The site on the response regulator MprA from Geobacteraceae poses a mixed chemical problem: basic side chains along a helix lie beside exposed aromatic and aliphatic ones, so a binder has to accommodate charge and grease within one footprint. The binder here is an antibody Fv. All structures and effects on binding are a model's predictions, presumably reasonable but never measured.

Target sequence: MSIVKVLLIEDNSDDEFLALRTLKKMGFFDVKVARDGREAINMLLGDESAGLPPQIDPPSFMLLDLRLPKLDGLEVLRKLRSSGRTSGVPVYVLTSSEDPHDKEVCKNLGVIAFLPKPLTVDVFQSVLQSSAG

Starting design: VH: EVQLVESGGGLVQPGGSLRLSCAASGFTFLSPSRNWVRQAPGKGLEWVGQINHFGKFVTTHYAESVKGRFTISRDDSKNSLYLQMNSLKTEDTAVYYCARGDPSDDSPFAYWGQGTTVTVSS VL: DIVMTQTPLSLSVTPGQPASISCKSSQSDLGSTQITDYNWVLQKPGQSPQRLIYESSNRDSGVPDRFSGSGSGTDFTLKISRVEAEDVGVYYCMQYDEESTFGQGTKLEIK

Predicted complex (target, then binder):
């Protein structure tokens, strides 16, 4: 069995805690956290202007909050989709709102599903079962 | 109500193999994780391993004492969990329990079976 | 490897008196999530284990409120405010993680 690696991109410490708790209960133990959009990009793609390589291998999937400081989640998603290293990584969006415009943009960028906050086992389990089928 | 029932225990010689089953009934949900825990005679509880299975994501983790010898699998269509035990040793002698989580608290080990006894002896 | 150390390993308690069991986790990496999930499990004589407390302090449904869990970091405690005859058994702390770990157990007896 391969190890499932997860990247959680979330700036709110309460939302981060609740997501990590849920992931652990589901048996996802290899989770990295980025707390702003610049950090996420640096981890996944590095910083060519500073000569820094990526810090992690591409994860098995990402949980992405769209509301991030420094570089917002839509811009993070656009950058990841334009890089061959990360263009195929499954993305699930964590949201506390259902803005139809943001949803449409995310769907065009290949987001698999939208997950309400707080993340729960029941919801994520249901989404993962549906996407397998 | 809800039940977990282990089966497949018995007497086996060192180096032998055995397959345990855990049948679940009365559950209206799929538990994210399923666990095996064992208890040697007169000893405490020892975690054996876990399996999580959601769509294409399957993860398994094992105690170091059983890595490479034991394999956990599950069949959701039969509501069953399995433990394949190979290269058995006398120290594997124990009562084996299955355990699973409860969605209301999102934590594992909420439900336990009654156990099945494995004896590894010449 | 994580080691869960319980104290005491044995208790003899007069009915109606309080009891306290301590559990200490070794300070090693608990996995990449860095969230600890401490549980208390009771095994009554001749029975399967049953969970009493999850996530350090939450009682399972049906567990009497005389049972309480507390603690933080690596130090956790189970308290029984007034021990009853039905509380006899072996109490285990355990940590749910990538490789879960049980303590050695604490045998509680009525004196």
């Amino acid at each position: 069995m391969s190890i499932v690696k997860v990247l959680l991109i979330e700036d709110n410490s309460d939302d981060e805690f609740l997501a990590l708790r849920t992931l652990k209960k589901m048996g996802f133990f290899d989770v990295k956290v980025a707390r702003d959009g610049r950090e996420a990009i640096n981890m996944l793609l590095g910083d060519e202007s500073a000569g820094l390589p990526p810090q992690i291998d591409p994860p098995s999937f990402m949980l992405l909050d769209l509301r991030l400081p420094k570089l917002d989640g839509l811009e993070v998603l656009r950058k990841l989709r334009s890089s061959g290293r990360t263009s195929g990584v499954p993305v699930y969006v964590l949201t506390s709102s259902e803005d139809p415009h943001d949803k449409e943009v995310c769907k065009n960028l290949g987001v698999i599903a939208f997950l309400p906050k707080p993340l729960t086992v029941d919801v994520f389990q249901s989404v993962l079962q549906s996407s397998a089928g | 109500e809800v039940q977990l029932v282990e089966s497949g225990g018995g007497l086996v010689q060192p180096g032998g193999s055995l397959r345990l089953s855990c049948a679940a009934s009365g559950f209206t949900f799929l538990s994210p994780s399923r666990n095996w825990v064992r208890q040697a005679p007169g000893k405490g509880l020892e975690w054996v391993g876990q399996i999580n299975h959601f769509g294409k994501f399957v993860t398994t983790h094992y105690a170091e004492s059983v890595k490479g010898r034991f394999t956990i699998s599950r069949d959701d269509s039969k509501n069953s969990l399995y433990l394949q035990m190979n290269s058995l040793k006398t120290e594997d002698t124990a009562v084996y329990y299955c355990a699973r989580g409860d969605p209301s608290d999102d934590s594992p080990f909420a439900y336990w079976g009654q156990g099945t006894t494995v004896t590894v002896s010449s | 490897d994580i080691v869960m150390t319980q104290t005491p390993l044995s208790l003899s308690v007069t009915p109606g008196q309080p009891a306290s069991i301590s559990c200490k986790s070794s300070q090693s990496d608990l996995g990449s999530t860095q969230i600890t999930d401490y549980n208390w499990v009771l095994q009554k004589p001749g029975q399967s284990p049953q969970r009493l407390i999850y996530e350090s302090s939450n009682r399972d449904s049906g567990v009497p409120d005389r049972f309480s869990g507390s603690g933080s970091g690596t130090d956790f405690t189970l308290k029984i405010s007034r021990v009853e005859a039905e509380d006899v058994g072996v109490y285990y702390c355990m940590q749910y993680d990538e490789e879960s770990t049980f303590g050695q157990g604490t045998k509680l007896e009525i004196k």

Binder residues carry HC (heavy chain) or LC (light chain), and residues without a prefix belong to the target. Numbering is sequential along each chain rather than by an antibody scheme. Each trial alters the running best, initially the starting design.

## Trial 1: HC S107Y + LC E55K

Flagging HC S107Y + LC E55K: predicted to bind far more loosely than the running best. LC Glu55 in CDR-L2 forms salt bridges with Arg21 and Lys25, whereas lysine puts a like charge beside Lys25. HC Ser107 only grazes Lys25, and tyrosine finds no lasting contact. The charge reversal is the likelier cause, though the changes are not separated.

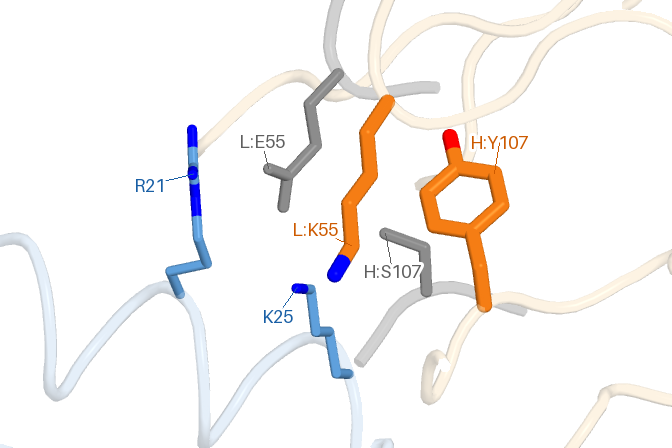
HC S107Y + LC E55K near Arg21 and Lys25, with old side chains gray, new ones orange and target residues blue. The close-ups each come from a single predicted structure, whose polar contacts are dashed; a bond that most other predictions lack is treated as absent in the text.

## Trial 2: LC Y96V

Here's what LC Y96V does to this binder: it lowers predicted affinity. The CDR-L3 tyrosine lies against Lys24, Lys25 and Phe29 and hydrogen-bonds to the Lys24 backbone. Valine hardly reaches Lys24, suggesting that it is too small to replace the ring.

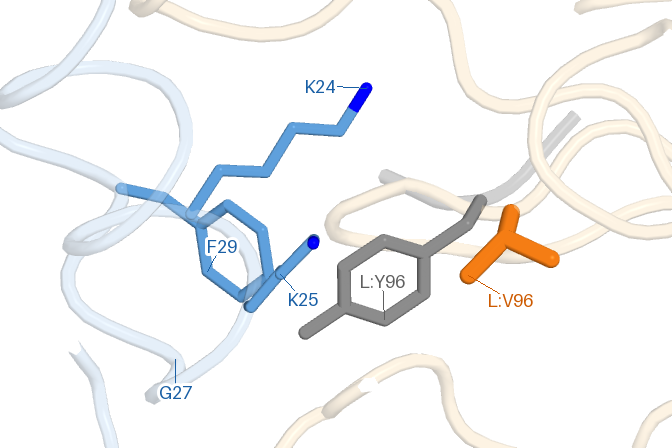
LC Y96V with Lys24, Lys25, Gly27 and Phe29.

## Trial 3: HC P103N

In our computational screen, HC P103N is predicted to leave binding unchanged, and it is not kept. This CDR-H3 proline only brushes Asp122, and asparagine makes no stable contact, so little seems to be at stake.

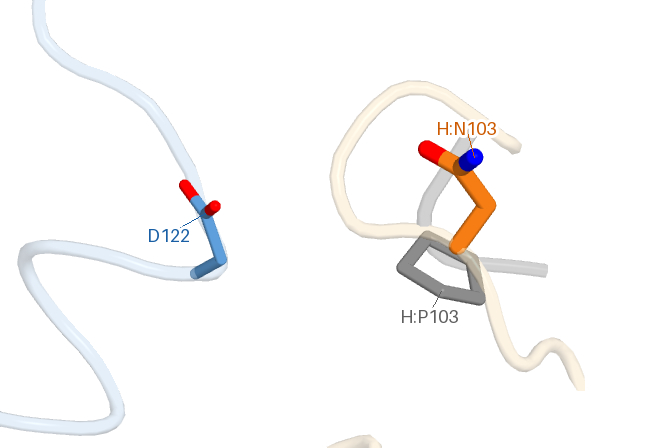
HC P103N near Asp122.

## Trial 4: HC D106N

Flagging HC D106N: predicted to be tighter than the running best. The CDR-H3 aspartate rests against Lys25 and Val121 but sits close to the negative Asp122. Asparagine hydrogen-bonds to the Lys25 backbone, while HC Asp105 loses its backbone bond to that residue. The neutral amide probably relieves repulsion while supplying a donor. This change is carried forward.

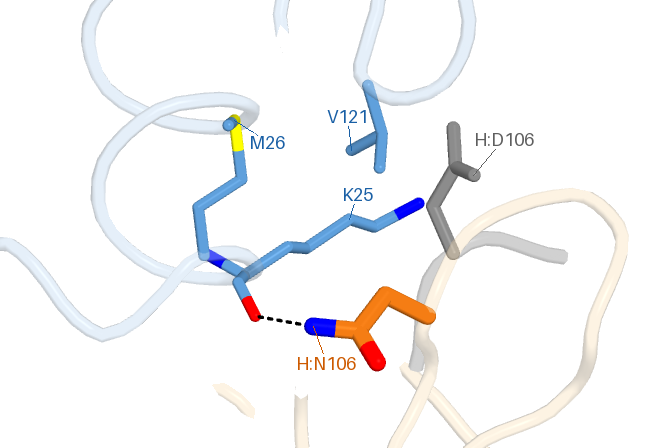
HC D106N with Lys25, Met26 and Val121, the old binder overlaid on the new pose.

## Trial 5: HC N52D

HC N52D lowers this binder's modelled affinity. Both side chains sit against Met26 and Gly27 from CDR-H2, and some contacts appear elsewhere, so the contacts do not explain the loss. One possibility is the cost of shielding a charge from water.

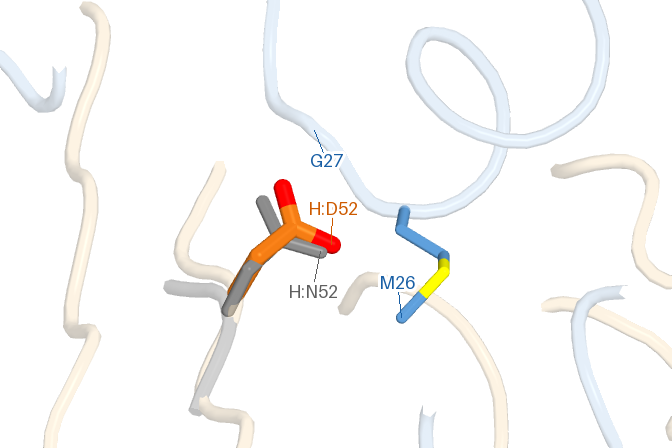
HC N52D beside Met26 and Gly27.

## Trial 6: HC F57Q + LC Y96D

Our screen predicts that HC F57Q + LC Y96D greatly weakens binding. HC Phe57 in CDR-H2 nestles among Val4, Phe28, Phe61 and Leu128, whereas glutamine merely skims Val4. LC Asp96 trades the tyrosine's packing for a salt bridge to Lys24, and the pose shifts. Losing either ring could be responsible.

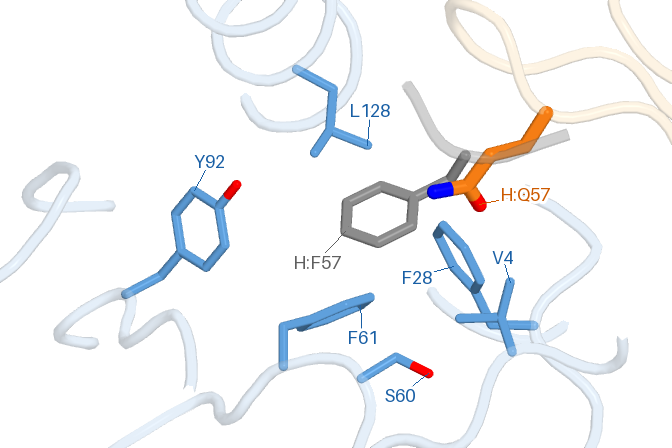
HC F57Q with Val4, Phe28, Phe61 and Leu128.

## Trial 7: LC Y96E

Flagging LC Y96E: expected to be looser than the running best. Despite its complementary charge, glutamate scarcely meets Lys24 and gives up the tyrosine's hydrogen bonds and Phe29 contact. LC Ser32 also loses its bonds to the target backbone. Shape appears to matter more here than charge.

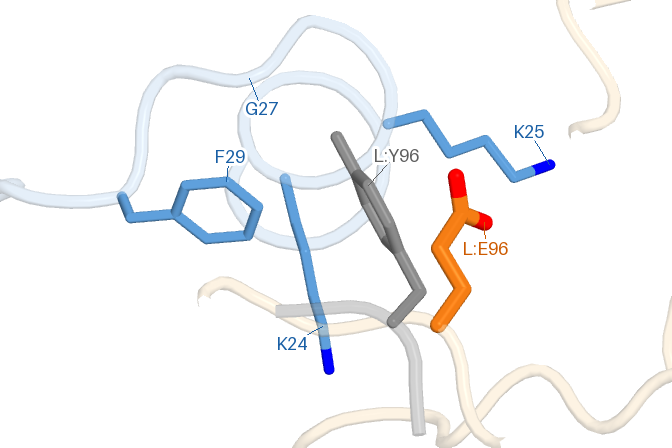
LC Y96E with Lys24, Lys25, Gly27 and Phe29.

## Trial 8: HC P32T + HC K56M

Here's what HC P32T + HC K56M does: it leaves predicted affinity about the same. Threonine loses the CDR-H1 proline's contact with Gln125, while methionine, like the CDR-H2 lysine, only grazes Ala132. Both positions look peripheral, and neither change is kept.

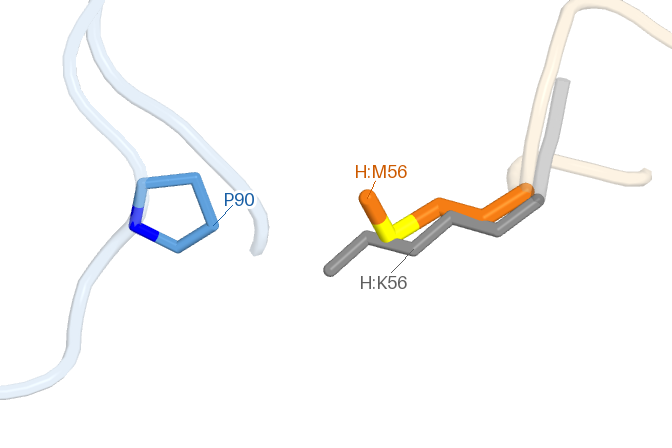
HC K56M near Pro90.

## Trial 9: HC L30S + HC D105N

In our screen, HC L30S + HC D105N is predicted to leave binding unchanged. HC Ser30 in CDR-H1 hydrogen-bonds through its backbone to Gln125, which leucine only brushed. HC position 105 stays at the fringe of Lys25, and HC Asn106 loses its bond there. Gains and losses may cancel, and the running best stands.

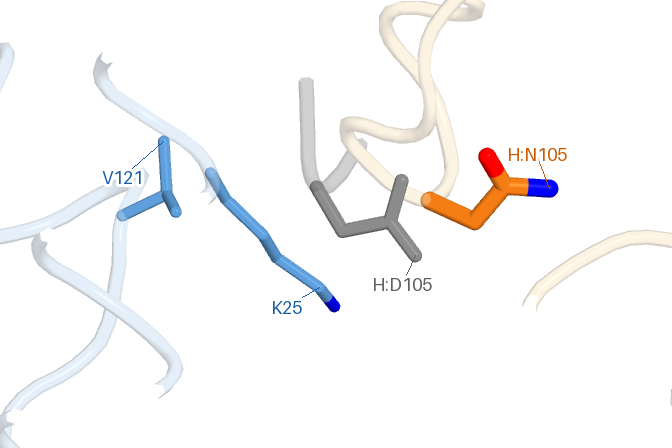
HC D105N with Lys25 and Val121.

## Trial 10: LC E98P

Flagging LC E98P: computed to be looser than the running best. Either residue contacts Phe29 from CDR-L3, but with proline, LC Ser32 and LC Ile35 lose hydrogen bonds to the target. Its constrained backbone may disturb the seating of neighboring CDR-L1.

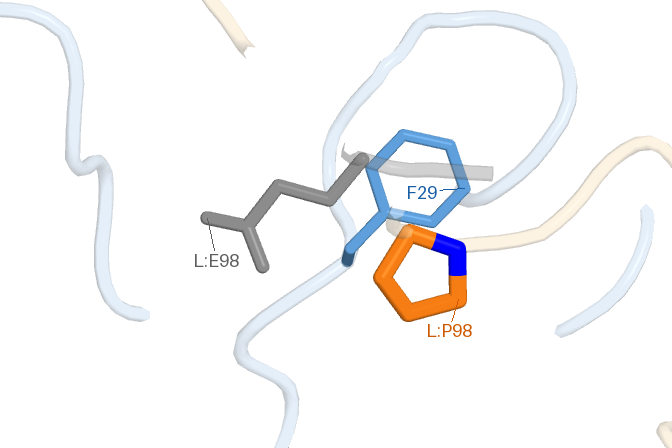
LC E98P beside Phe29.

## Trial 11: LC S32I

LC S32I keeps modelled affinity about level and is not retained. The CDR-L1 serine hydrogen-bonds to the backbone of Phe29 and Val31, while isoleucine has no persistent contact. Those bonds apparently add little, perhaps because water can satisfy the same groups.

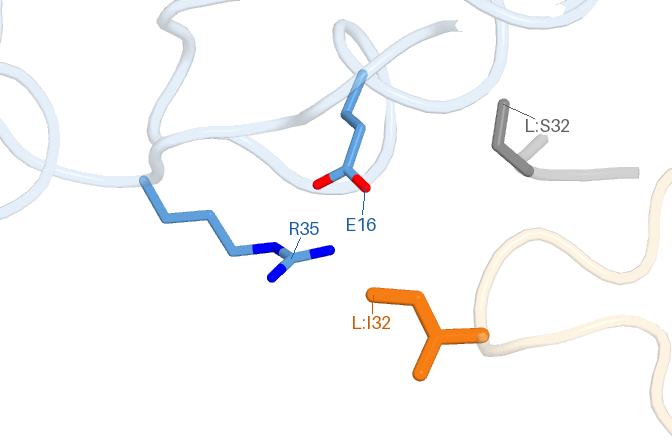
LC S32I with Glu16 and Arg35, the old binder overlaid on the new pose.

## Trial 12: LC E55Q

Our screen predicts weaker binding for LC E55Q. Glutamine is about the size of glutamate but cannot form its salt bridge, and only glances off Lys25. Together with the lysine in trial 1, this suggests that the negative charge itself matters here.

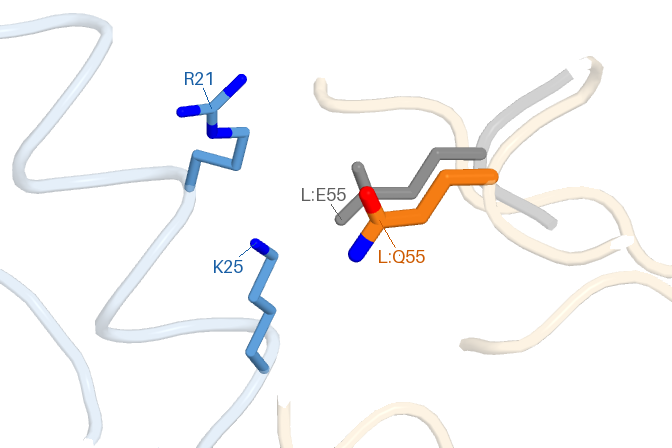
LC E55Q with Arg21 and Lys25.

## Trial 13: HC F54K + HC G55L

Flagging HC F54K + HC G55L: predicted to be much looser than the running best. HC Phe54 in CDR-H2 covers Met26, Gln125 and Leu128, and lysine holds none of them. Leucine settles against Leu128 and Gln129, which glycine hardly reached. The lost ring is a plausible cause, but replacing glycine could also strain the loop.

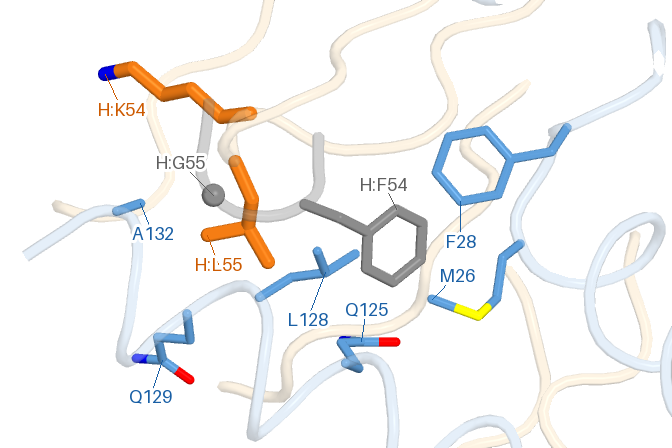
HC F54K + HC G55L with Met26, Gln125, Leu128 and Gln129.

## Trial 14: HC K56R

Here's what HC K56R does: it keeps predicted affinity unchanged, and it is not adopted. Lysine grazes Ala132, and arginine adds only glancing contact with Pro90 and Ile112. As with methionine earlier, the position seems tolerant.

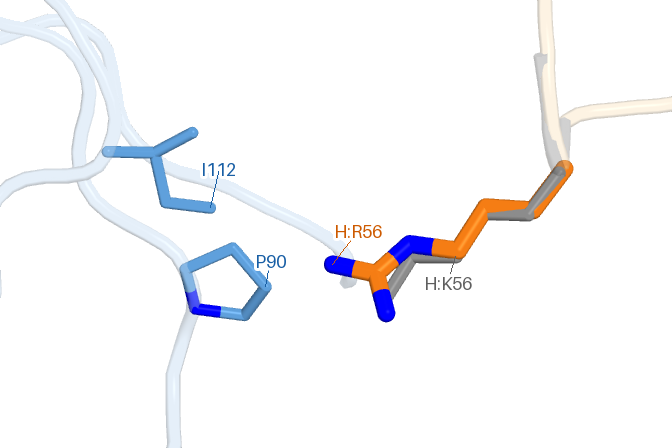
HC K56R near Pro90 and Ile112.

## Trial 15: LC G31D + LC E98S

In our screen, LC G31D + LC E98S is predicted to strengthen binding. Where the CDR-L1 glycine had no lasting contact, aspartate forms a salt bridge with Lys24 and leans on Phe29. LC Ser98 preserves the glutamate's contact with Phe29. The new bridge is an attractive explanation, but neither change is tested alone. Both are carried forward.

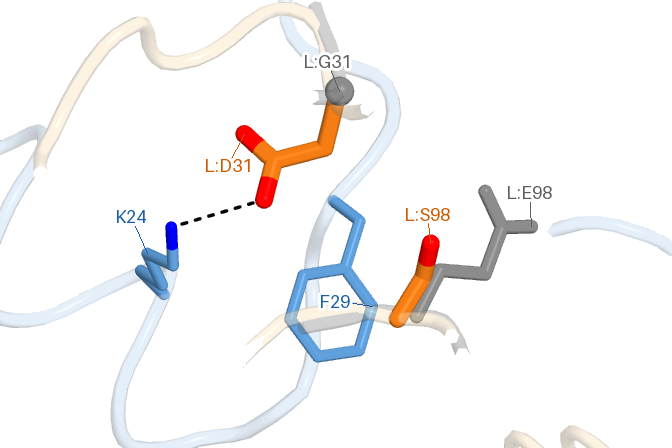
LC G31D + LC E98S with Lys24 and Phe29.

## Trial 16: HC D105N + LC D29S

Flagging HC D105N + LC D29S: expected to be looser than the running best. Serine removes the salt bridge from LC Asp29 in CDR-L1 to Lys24. HC position 105 remains marginal, though HC Asn106 again loses its bond to Lys25. Since HC D105N is tolerated in the pairing of trial 9, the lost bridge is the likelier, though unproven, cause.

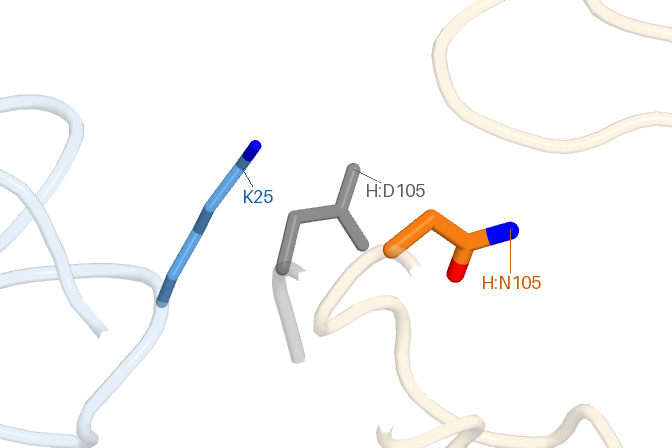
HC D105N near Lys25.

## Trial 17: LC Y96D

LC Y96D sharply lowers this binder's predicted affinity. Aspartate gains a salt bridge to Lys24 but gives up the ring's packing against Lys24 and Phe29, and LC Asp31 loses its hold on both. New salt bridges from LC Asp37 do not compensate. As with valine and glutamate, the missing tyrosine ring seems decisive.

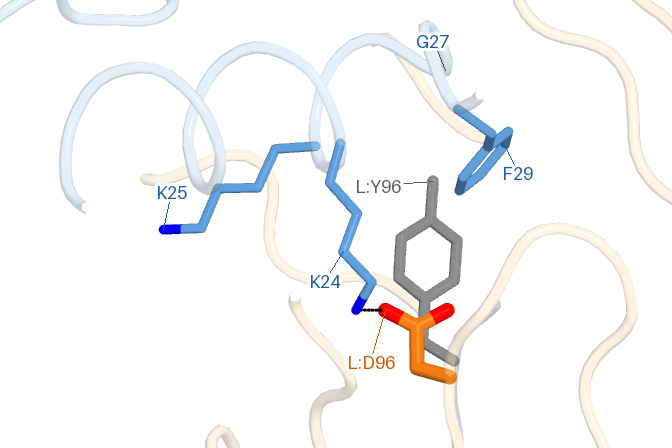
LC Y96D with Lys24, Lys25, Gly27 and Phe29.

## What the target wants

The overall best design carries HC D106N + LC G31D + LC E98S. It is predicted to bind far better than the start, with a confidently modelled interface.

Final design: VH: EVQLVESGGGLVQPGGSLRLSCAASGFTFLSPSRNWVRQAPGKGLEWVGQINHFGKFVTTHYAESVKGRFTISRDDSKNSLYLQMNSLKTEDTAVYYCARGDPSDNSPFAYWGQGTTVTVSS VL: DIVMTQTPLSLSVTPGQPASISCKSSQSDLDSTQITDYNWVLQKPGQSPQRLIYESSNRDSGVPDRFSGSGSGTDFTLKISRVEAEDVGVYYCMQYDSESTFGQGTKLEIK

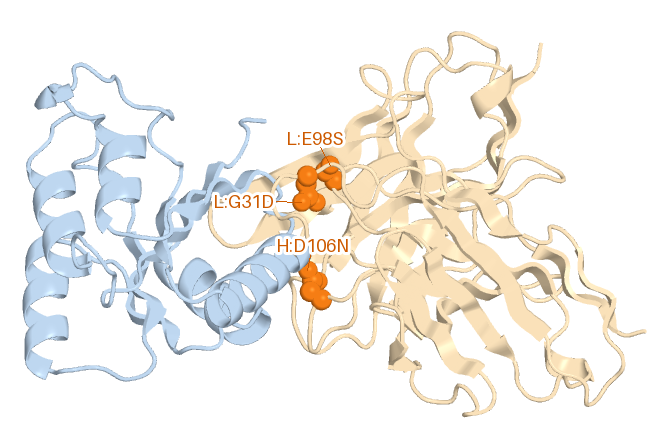
The whole final complex, with the target pale blue, the binder pale orange and side chains that differ from the start as orange spheres.

The predictions favor acidic side chains facing the basic helix: LC Glu55 at Lys25, and LC Asp29, LC Asp31 and LC Asp97 around Lys24. Of these, only LC Glu55 is tested alone. Acid does not suit every position, however. LC position 96 favors tyrosine against Lys24 and Phe29, even over a salt bridge, and neutral asparagine is preferred to aspartate at HC position 106, near Asp122, and at HC position 52, against Met26.

On the hydrophobic patch formed by Val4, Met26, Phe28, Phe61 and Leu128, the models favor keeping the aromatic HC Phe54 and HC Phe57, although that evidence comes from paired changes. HC positions 56 and 103 and LC position 32 appear to leave room for variation. The predictions argue against removing the negative charge at LC position 55, placing proline at LC position 98, and exchanging interface rings for small or charged side chains.